# Designing a minibinder for an endonuclease/exonuclease/phosphatase domain

The target is an endonuclease/exonuclease/phosphatase domain-containing protein.

Target sequence: MTHPGVPLRVLSYNVHGQRDDTAALAEVVRGVSPDVVIVQEGPRRFRWRTKSATLAASFGLVVAAGGLPSLGNLLLTSLRVRVTGTRCRRFPLTPGRHLRGAAYADCVVDAAARFTVAGSHLSTDPAERPGQAELFKRDLEAAAHPVIAAADLNEEPGAAAWTVVARRLTDAAVAADRADRLTYSCADPRRRIDALFVDPRITVVDYDVLDTPLTRRASDHFPVLVDLRLPTDA

Starting binder sequence: DEEWKYDTKDYNLLQIDNFIVLLKQLSKNDPDNQELFSQLAQYLKSVISSGDDFDSFDIDALRRFLRRFMRRR

Folding the sequences together gives this model.
């Protein structure tokens, strides 16, 4: 049975700065064949453009947005997706903490459906997270198209920053009745701290957290996979 | 406000880097088109260096071209 709308496969992946088995990482993503990958902890230092393009190519994808300007949040797409606009945000720096940010891309898929994809990675410091979440939420609310947003929130559902980001969006795990699937850590899964949220106009067809021998080698986070149906443009 | 945005030039540079990497990958896997892909990659490197062809470069045409070679089986 087909769902109405344009199909889109999205993967969210904290790649742990590529400190683990990078061949396994590429094999995971190529095996999924996603249209969009939202990366946390991607390249953000010397030669980040080339390193980001190399990472994307290892997945069979291209860079849509992000990198150093968004502090390692990286948006990748297949050539099926056309990017029409990009932006990055850097969150305010708390002295003694690390810079964090978000990446955004306005996209068209199959010349038929527009969406804005967004990615972020919030602070490990709970005092910083609510302010970062508020900025991310404001950017999502300002998006021109139905939003697909993924983040490593560093907190669980019901916490302050999670609640702020989720407010007007569908948590894909909840929509698919799979919110019990834990994302961190691969060695000892205890928490769901990686989330994928979608505009209510977007249908969640399926959701999973990929826990395999391969994903356990590829990173310390499991990837979040969704199959979506986007409303067509009028 | 600490908002940062790519301008159009920065986005196009990022896309040209993407396509150079993809063309190198394709040239390894498609001997019949190896010279074409190498010539295109070299051309794109020159676009980055000079910037002269940057505004006239039809990135959508290149995307459509490359999509034919990136199809899954």
């Amino acid at each position: 049975m087909t769902h109405p709308g344009v199909p889109l496969r999205v993967l969210s992946y904290n790649v742990h700065g590529q400190r683990d088995d990078t061949a396994a990482l590429a094999e995971v993503v190529r095996g999924v064949s996603p249209d969009v990958v939202i990366v946390q902890e991607g390249p953000r230092r010397f030669r980040w453009r080339t390193k980001s393009a190399t990472l994307a190519a290892s997945f069979g994808l291209v860079v849509a947005a992000g990198g150093l300007p968004s502090l390692g949040n990286l948006l990748l797409t297949s050539l099926r997706v056309r990017v029409t606009g990009t932006r990055c945000r850097r969150f305010p720096l708390t002295p003694g903490r690390h810079l964090r940010g978000a990446a955004y891309a306005d996209c068209v898929v199959d010349a038929a459906a527009r969406f804005t994809v967004a990615g972020s990675h919030l602070s490990t410091d709970p005092a910083e997270r609510p302010g970062q979440a508020e900025l991310f939420k404001r950017d999502l609310e300002a998006a021109a198209h139905p939003v697909i947003a993924a983040a490593d929130l560093n907190e669980e559902p019901g916490a302050a920053a999670w609640t702020v980001v989720a407010r007007r969006l569908t948590d894909a795990a909840v929509a698919a009745d799979r919110a019990d699937r834990l994302t961190y850590s691969c060695a000892d899964p205890r928490r769901r701290i990686d989330a994928l949220f979608v505009d209510p106009r977007i249908t969640v067809v399926d959701y999973d957290v990929l826990d395999t021998p391969l994903t356990r080698r590829a990173s310390d986070h499991f990837p979040v996979l969704v199959d979506l149906r986007l409303p067509t443009d009028a | 406000d600490e908002e940062w945005k790519y301008d159009t030039k920065d986005y196009n540079l990022l896309q040209i880097d993407n396509f150079i990497v993809l063309l190198k990958q394709l040239s390894k896997n498609d001997p019949d088109n190896q010279e074409l892909f190498s010539q295109l990659a070299q051309y794109l490197k020159s676009v980055i260096s000079s910037g002269d062809d940057f505004d006239s470069f039809d990135i959508d045409a290149l995307r459509r071209f490359l999509r034919r070679f990136m199809r899954r089986r």

All structures and binding outcomes here are computed by a model, and none is measured in the laboratory.

1. The binder's Lys5 lies in a loop against the target's Arg87. What happens when K5E reverses its charge?

Result: The mutant ranks about level with the starting design, which is retained. Glu5 only grazes target Arg87, while binder Trp4 gains contact with that arginine and loses target Arg90. An acid beside an arginine looks attractive, but no salt bridge appears, which may be why nothing is gained.

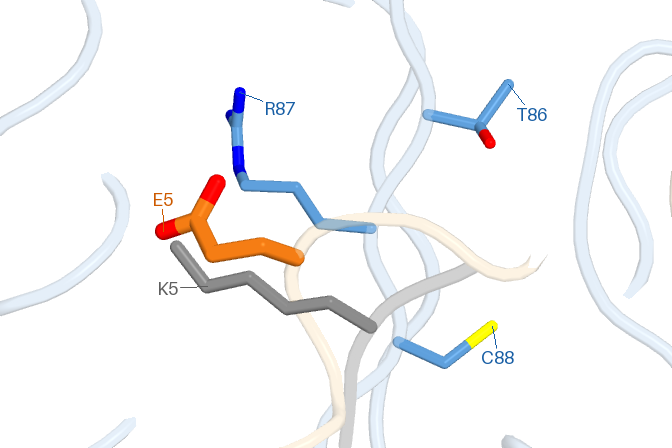
K5E beside target Thr86, Arg87 and Cys88, with the old side chain gray, the new one orange and target residues blue. Each close-up shows one of several predicted models, with close polar atoms joined by dashes; some don't hold up in repeat predictions, and the text doesn't count them.

2. In the binder's first helix, Gln15 hydrogen-bonds to the backbone of target Val63, while binder Asn29 and Ser50 make no lasting contact. How does a mutant with Q15I, N29E and S50N fare?

Result: Together the swaps are predicted to be harmless but no help, and they are not kept. Ile15 loses the hydrogen bond, Glu29 forms a salt bridge with target Arg30, and Asn50 stays unengaged. The loss and gain may cancel, or both may matter little.

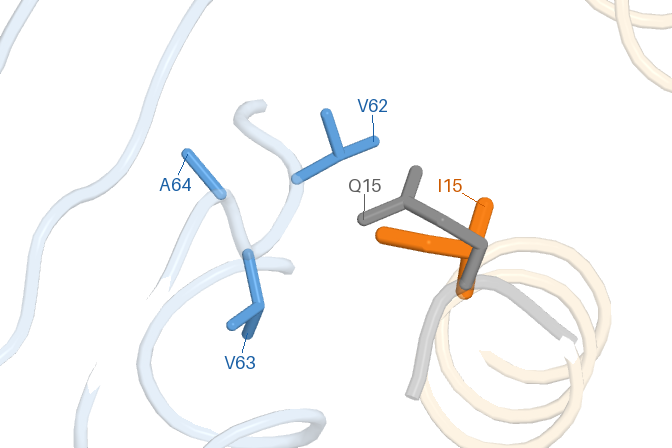
Q15I near target Val62, Val63 and Ala64.

3. Asp17, also in the binder's first helix, just brushes Arg49 and Ala53 on a target helix. What does D17L do?

Result: The mutant is predicted to bind far better and becomes the best design so far. Leu17 rests against target Arg49. Binder Leu14 shifts from target Val63 to Trp48 and Arg49, and binder Tyr11 reaches target Ala64. Arginine has a hydrocarbon stem beneath its charged tip, and leucine probably covers that stem better than a short, charged aspartate, which is costly to shield from water.

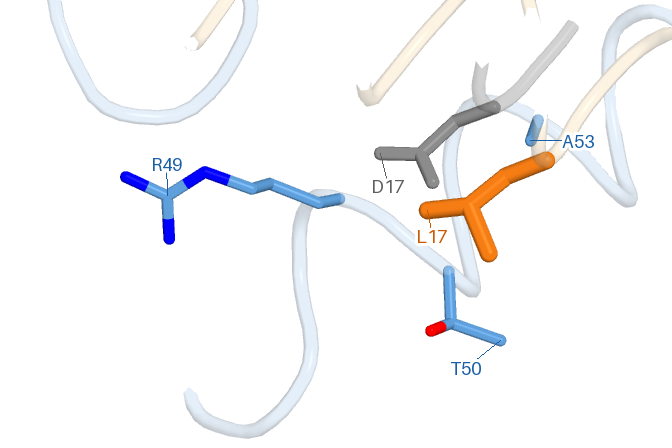
D17L facing target Arg49, Thr50 and Ala53.

4. Binder Glu2 shares a backbone hydrogen bond with target Arg90, binder Leu17 lies against target Arg49, and the binder's terminal Arg73 skims target Ser33. What follows from E2A, L17Y and R73Q?

Result: This mutant ranks lower than the best design so far and is dropped. Ala2 makes a backbone hydrogen bond to target Arg89 and touches target Pro92, Tyr17 still meets target Arg49, and Gln73 has no stable partner. Tyrosine may fit less well than leucine, but the contacts reveal no clear cause.

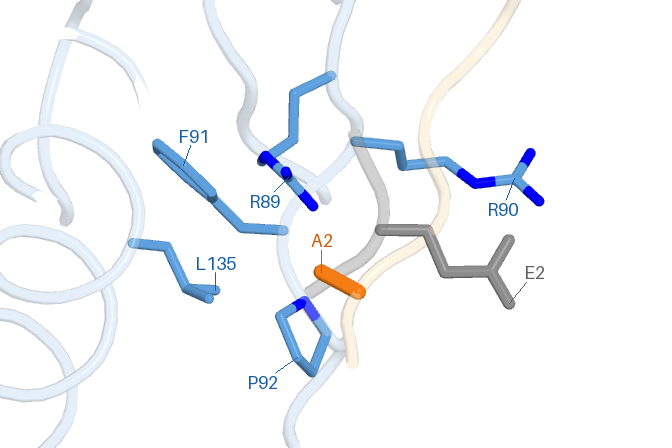
E2A near target Arg89, Arg90 and Pro92, with the old binder overlaid on the new pose.

5. In the binder's third helix, Leu66 grazes target Leu79, and binder Arg67 lies along target Leu79 and Arg80. How do L66W and R67V affect the design?

Result: They give a poorer predicted binder, so neither is kept. Both new side chains touch target Leu79, but Val67 does not reach target Arg80. Binder Gln25 also loses a hydrogen bond to the backbone of target Ala57, and binder Met70 leaves target Gly60. The bulky tryptophan or the short valine may change how the helices sit.

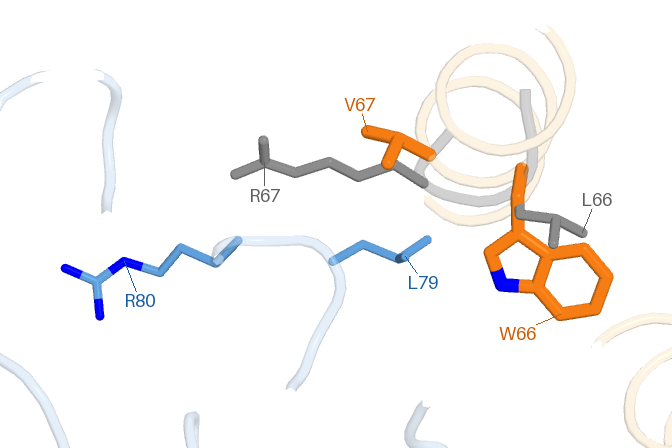
R67V and L66W beside target Leu79 and Arg80.

6. Binder Tyr6 nestles among target Ala65, Gly66, Pro69, Thr86 and Cys88, hydrogen-bonding to the Gly66 backbone. Binder Arg67 contacts target Leu79 and Arg80, and binder Arg72 forms a salt bridge with target Asp35. What is the effect of Y6F, R67D and R72S?

Result: The mutant is less likely to bind, by the model, and is set aside. Phe6, lacking the hydroxyl, loses the hydrogen bond and lies by target Gly85 and Thr86. Asp67 keeps only target Leu79, without pairing with the neighboring Arg80, and Ser72 disengages. Any of these losses could contribute.

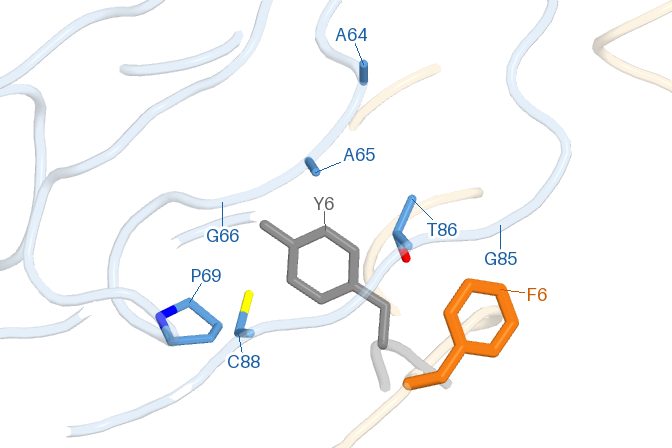
Y6F among target Ala65, Gly66, Pro69, Gly85, Thr86 and Cys88.

7. Binder Phe19 leans on target Val62, while binder Arg72 pairs with target Asp35 and touches target Ser78. Where does a mutant with F19L and R72Q rank?

Result: It ranks far lower, leaving the best design so far unchanged. Leu19 scarcely reaches target Val62, Gln72 holds no contact, and binder Arg63 loses its hydrogen bond to the backbone of target Leu79. Reduced hydrophobic cover and the missing salt bridge are both plausible causes, and this mutant cannot separate them.

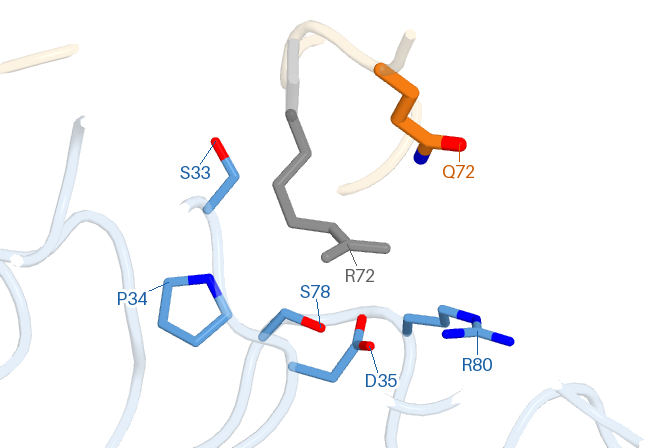
R72Q near target Asp35, Ser78 and Arg80.

8. Binder Asn18 sits against target Ala53 and Val62 and hydrogen-bonds to the target backbone at Leu61 and Val63. Binder Glu3 forms a salt bridge with target Arg89, and binder Arg73 brushes target Ser33. What comes of E3A, N18L and R73Q?

Result: Predicted binding is far worse, and the swaps are discarded. The model cannot place the binder reliably, so no new contacts can be read. N18L is a reasonable suspect, since a leucine side chain cannot hydrogen-bond to the target backbone, but it is not tested alone.

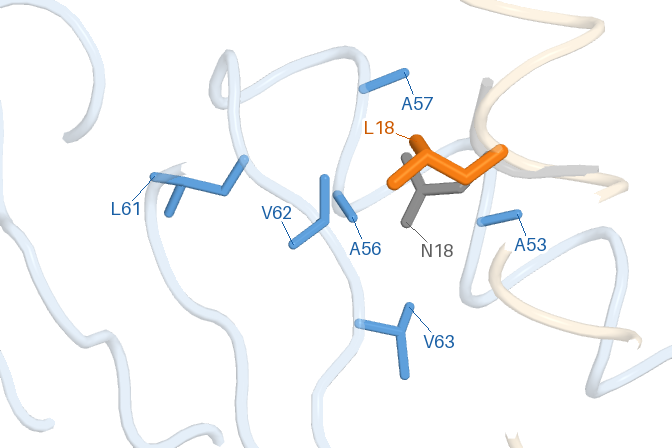
N18L with target Ala53, Leu61, Val62 and Val63.

9. Binder Leu14 touches target Trp48 and Arg49. How does the design respond to L14Y alone?

Result: Here the swap is predicted to be harmful, and leucine stays. Tyr14 keeps both contacts and adds target Val63. However, binder Asn18 loses target Ala53 and its hydrogen bond to target Leu61, and binder Tyr11 leaves target Ala64. The larger ring may displace Asn18, one helical turn away.

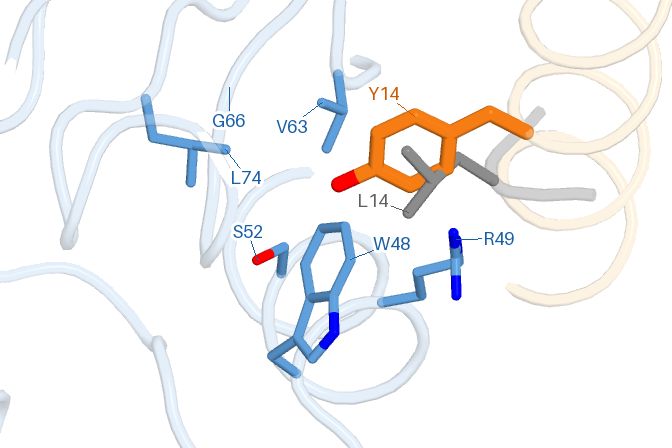
L14Y beside target Trp48, Arg49 and Val63.

10. Binder Leu22 covers target Ala57 and Gly60, while binder Arg73 lightly meets target Ser33. What do L22G and R73A do?

Result: The mutant is a far poorer predicted binder and is not kept. Neither new residue holds a contact, and binder Tyr11, Leu14 and Asn18 also lose partners. L22G is the likelier cause, since glycine removes a hydrophobic side chain and tends to destabilize helices, whereas Arg73 has little contact to lose.

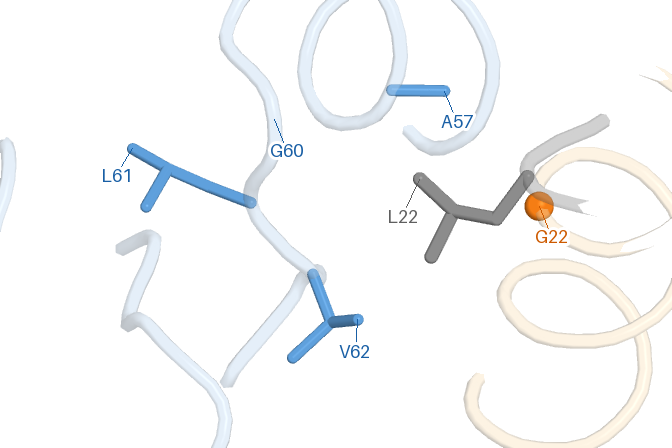
L22G near target Ala57, Gly60, Leu61 and Val62.

11. Binder Asp1 rests on target Pro92 and Leu135, binder Gln15 hydrogen-bonds to the target Val63 backbone, and binder Arg73 grazes target Ser33. How does a mutant with D1W, Q15N and R73H compare with the best design so far?

Result: It ranks about the same and is not adopted. Trp1 lies against target Arg89, Asn15 preserves the hydrogen bond, and His73 has no lasting contact. The ends of the binder appear tolerant of change.

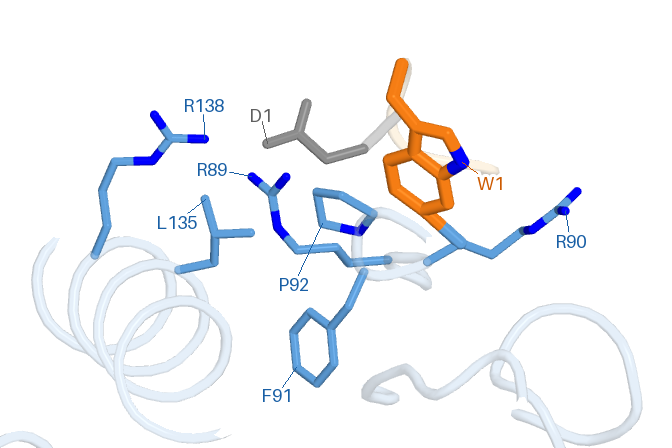
D1W near target Arg89, Pro92 and Leu135.

12. Binder Glu3 forms a salt bridge with target Arg89. What happens when E3R makes this position positive?

Result: Predicted binding is essentially unchanged, and Glu3 stays. Arg3 makes only glancing contact with target Cys88 and Arg89. The salt bridge seems dispensable, perhaps because charges on a loop can be satisfied by water instead.

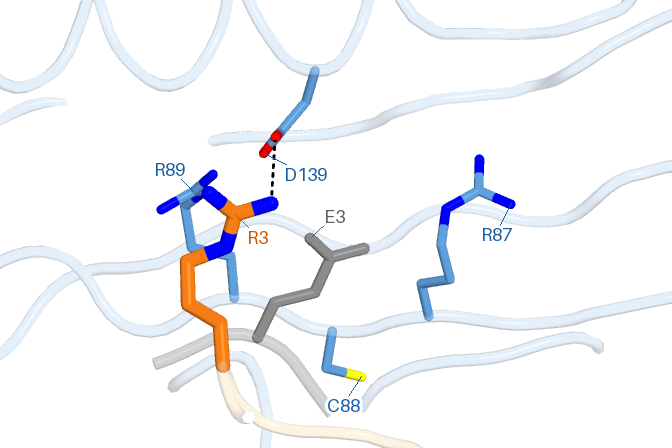
E3R beside target Arg87, Cys88 and Arg89.

13. Binder Glu2 pairs backbone to backbone with target Arg90. Binder Asn18 touches target Ala53 and Val62 and hydrogen-bonds to target Leu61 and Val63. What comes of shortening both side chains with E2D and N18S?

Result: The mutant ranks higher and becomes the best design so far, adding both swaps to D17L. Asp2 makes a backbone hydrogen bond to target Arg89. Ser18 fits against target Val62 and Val63 and keeps the bond to the Val63 backbone, though binder Gln15 loses its own. Binder Phe19 gains target Leu79, and binder Val21 gains target Ala53. A small polar residue may let the helix settle closer, although E2D could share the credit.

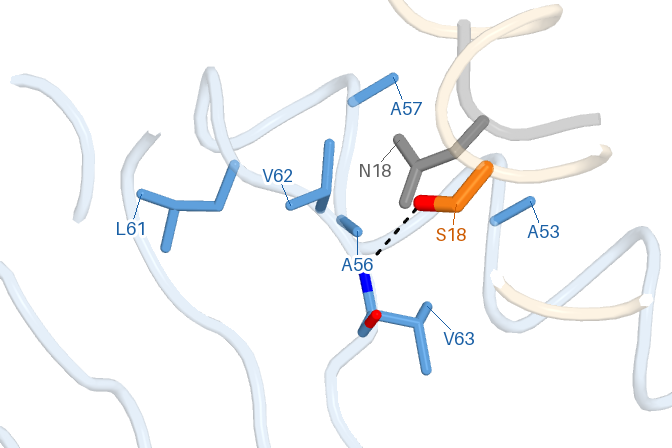
N18S facing target Ala53, Leu61, Val62 and Val63.

14. Binder Trp4 now spreads over target Arg87, Cys88, Arg89, Tyr104 and Asp139, and binder Tyr6 touches target Thr86 and Arg87. What is the effect of replacing both rings through W4G and Y6M?

Result: The pair is predicted to be harmless, with no clear gain, and is not carried forward. Gly4 makes a backbone-to-backbone hydrogen bond with target Cys88, which Met6 also touches. This loop may depend more on backbone pairing than on particular side chains.

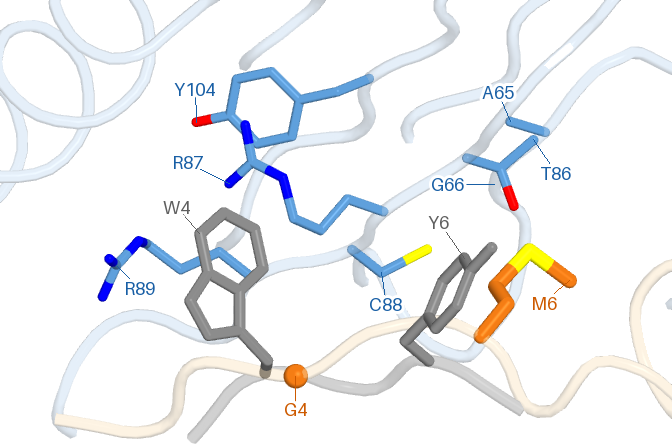
W4G and Y6M along target Thr86, Arg87, Cys88 and Arg89.

15. Binder Asp1 just reaches target Pro92, binder Leu14 contacts target Trp48, Arg49 and Val63, and binder Val21 meets target Ala53 and Ala57. How do D1N, L14Y and V21A fare together?

Result: This mutant is more likely to bind, by the model, and becomes the best design so far. Tyr14 keeps leucine's partners, adds target Ser52 and hydrogen-bonds to the backbone of target Gly66. Ala21 retains target Ala53, Asn1 brushes target Arg89, and binder Asp2 gains a salt bridge and a backbone hydrogen bond with target Arg90. L14Y ranks lower in mutant 9, so the smaller Ser18 and Ala21 may now let the helix accommodate the ring. The other swaps could also account for the gain themselves.

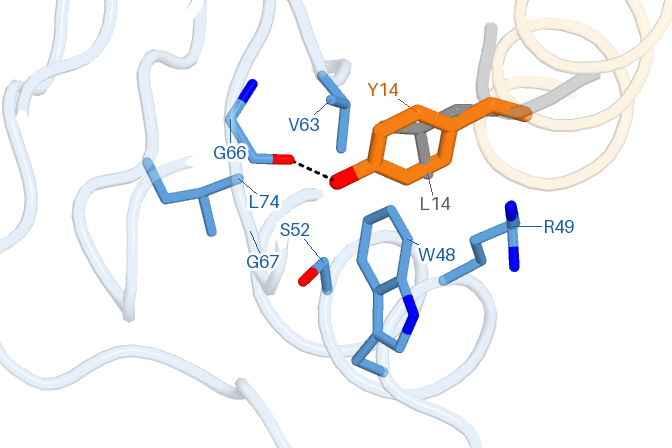
L14Y among target Trp48, Arg49, Ser52, Val63 and Gly66.

16. Binder Phe19 touches target Val62 and Leu79, and binder Leu66 skims that same leucine. Binder Arg67 lies along target Leu79 and Arg80 and forms a salt bridge with target Asp110. What follows from F19Y, L66F and R67I?

Result: The mutant is predicted to bind worse and is dropped. Tyr19 keeps the same partners and Phe66 meets target Leu79, but Ile67 loses target Arg80 and Asp110, and binder Leu22 leaves target Val62. As in mutants 5 and 6, arginine's reach and charge may be missed, though position 67 never changes alone.

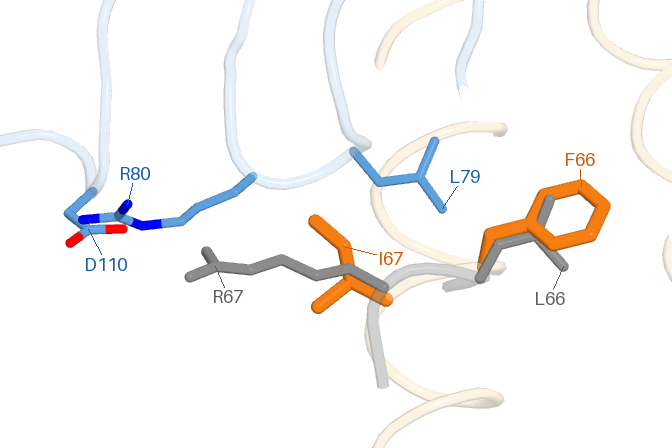
R67I and L66F near target Leu79, Arg80 and Asp110.

The best design overall is mutant 15, which carries D1N, E2D, L14Y, D17L, N18S and V21A. It ranks far higher than the start, and its interface is predicted with confidence.

Final binder sequence: NDEWKYDTKDYNLYQILSFIALLKQLSKNDPDNQELFSQLAQYLKSVISSGDDFDSFDIDALRRFLRRFMRRR

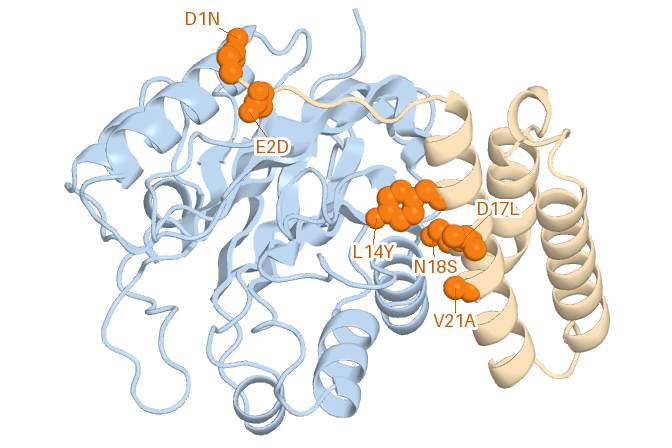
The final complex, with the target pale blue, the binder pale orange and side chains that differ from the start as orange spheres.

The predictions favor a binder whose first helix fits closely against the target's Trp48 to Ala57 helix and its Val62 to Ala64 strand. The clearest preference is for leucine over aspartate at binder position 17, against target Arg49. Position 18 appears to suit a small polar side chain that bonds to the target Val63 backbone. Tyrosine at 14 is favored only in the design that also has small residues at 18 and 21. Hydrophobic Phe19 and Leu22 of the binder cover target Val62 and Leu79.

In the binder's third helix, the predictions favor keeping Arg67, which reaches target Leu79, Arg80 and Asp110, and probably Arg72, although it has no steady contact in the final complex. The binder's opening loop pairs with the backbone of target Cys88 and Arg90 and tolerates many side chains.

The swaps to avoid, on evidence from combined mutants, are leucine at binder position 18 or 19, glycine at 22, and a large aromatic at 66 coupled with loss of Arg67. Although this target surface is rich in arginine, the predictions show no clear reward for acids at binder positions 3 and 5, and favor a close fit along the first helix instead.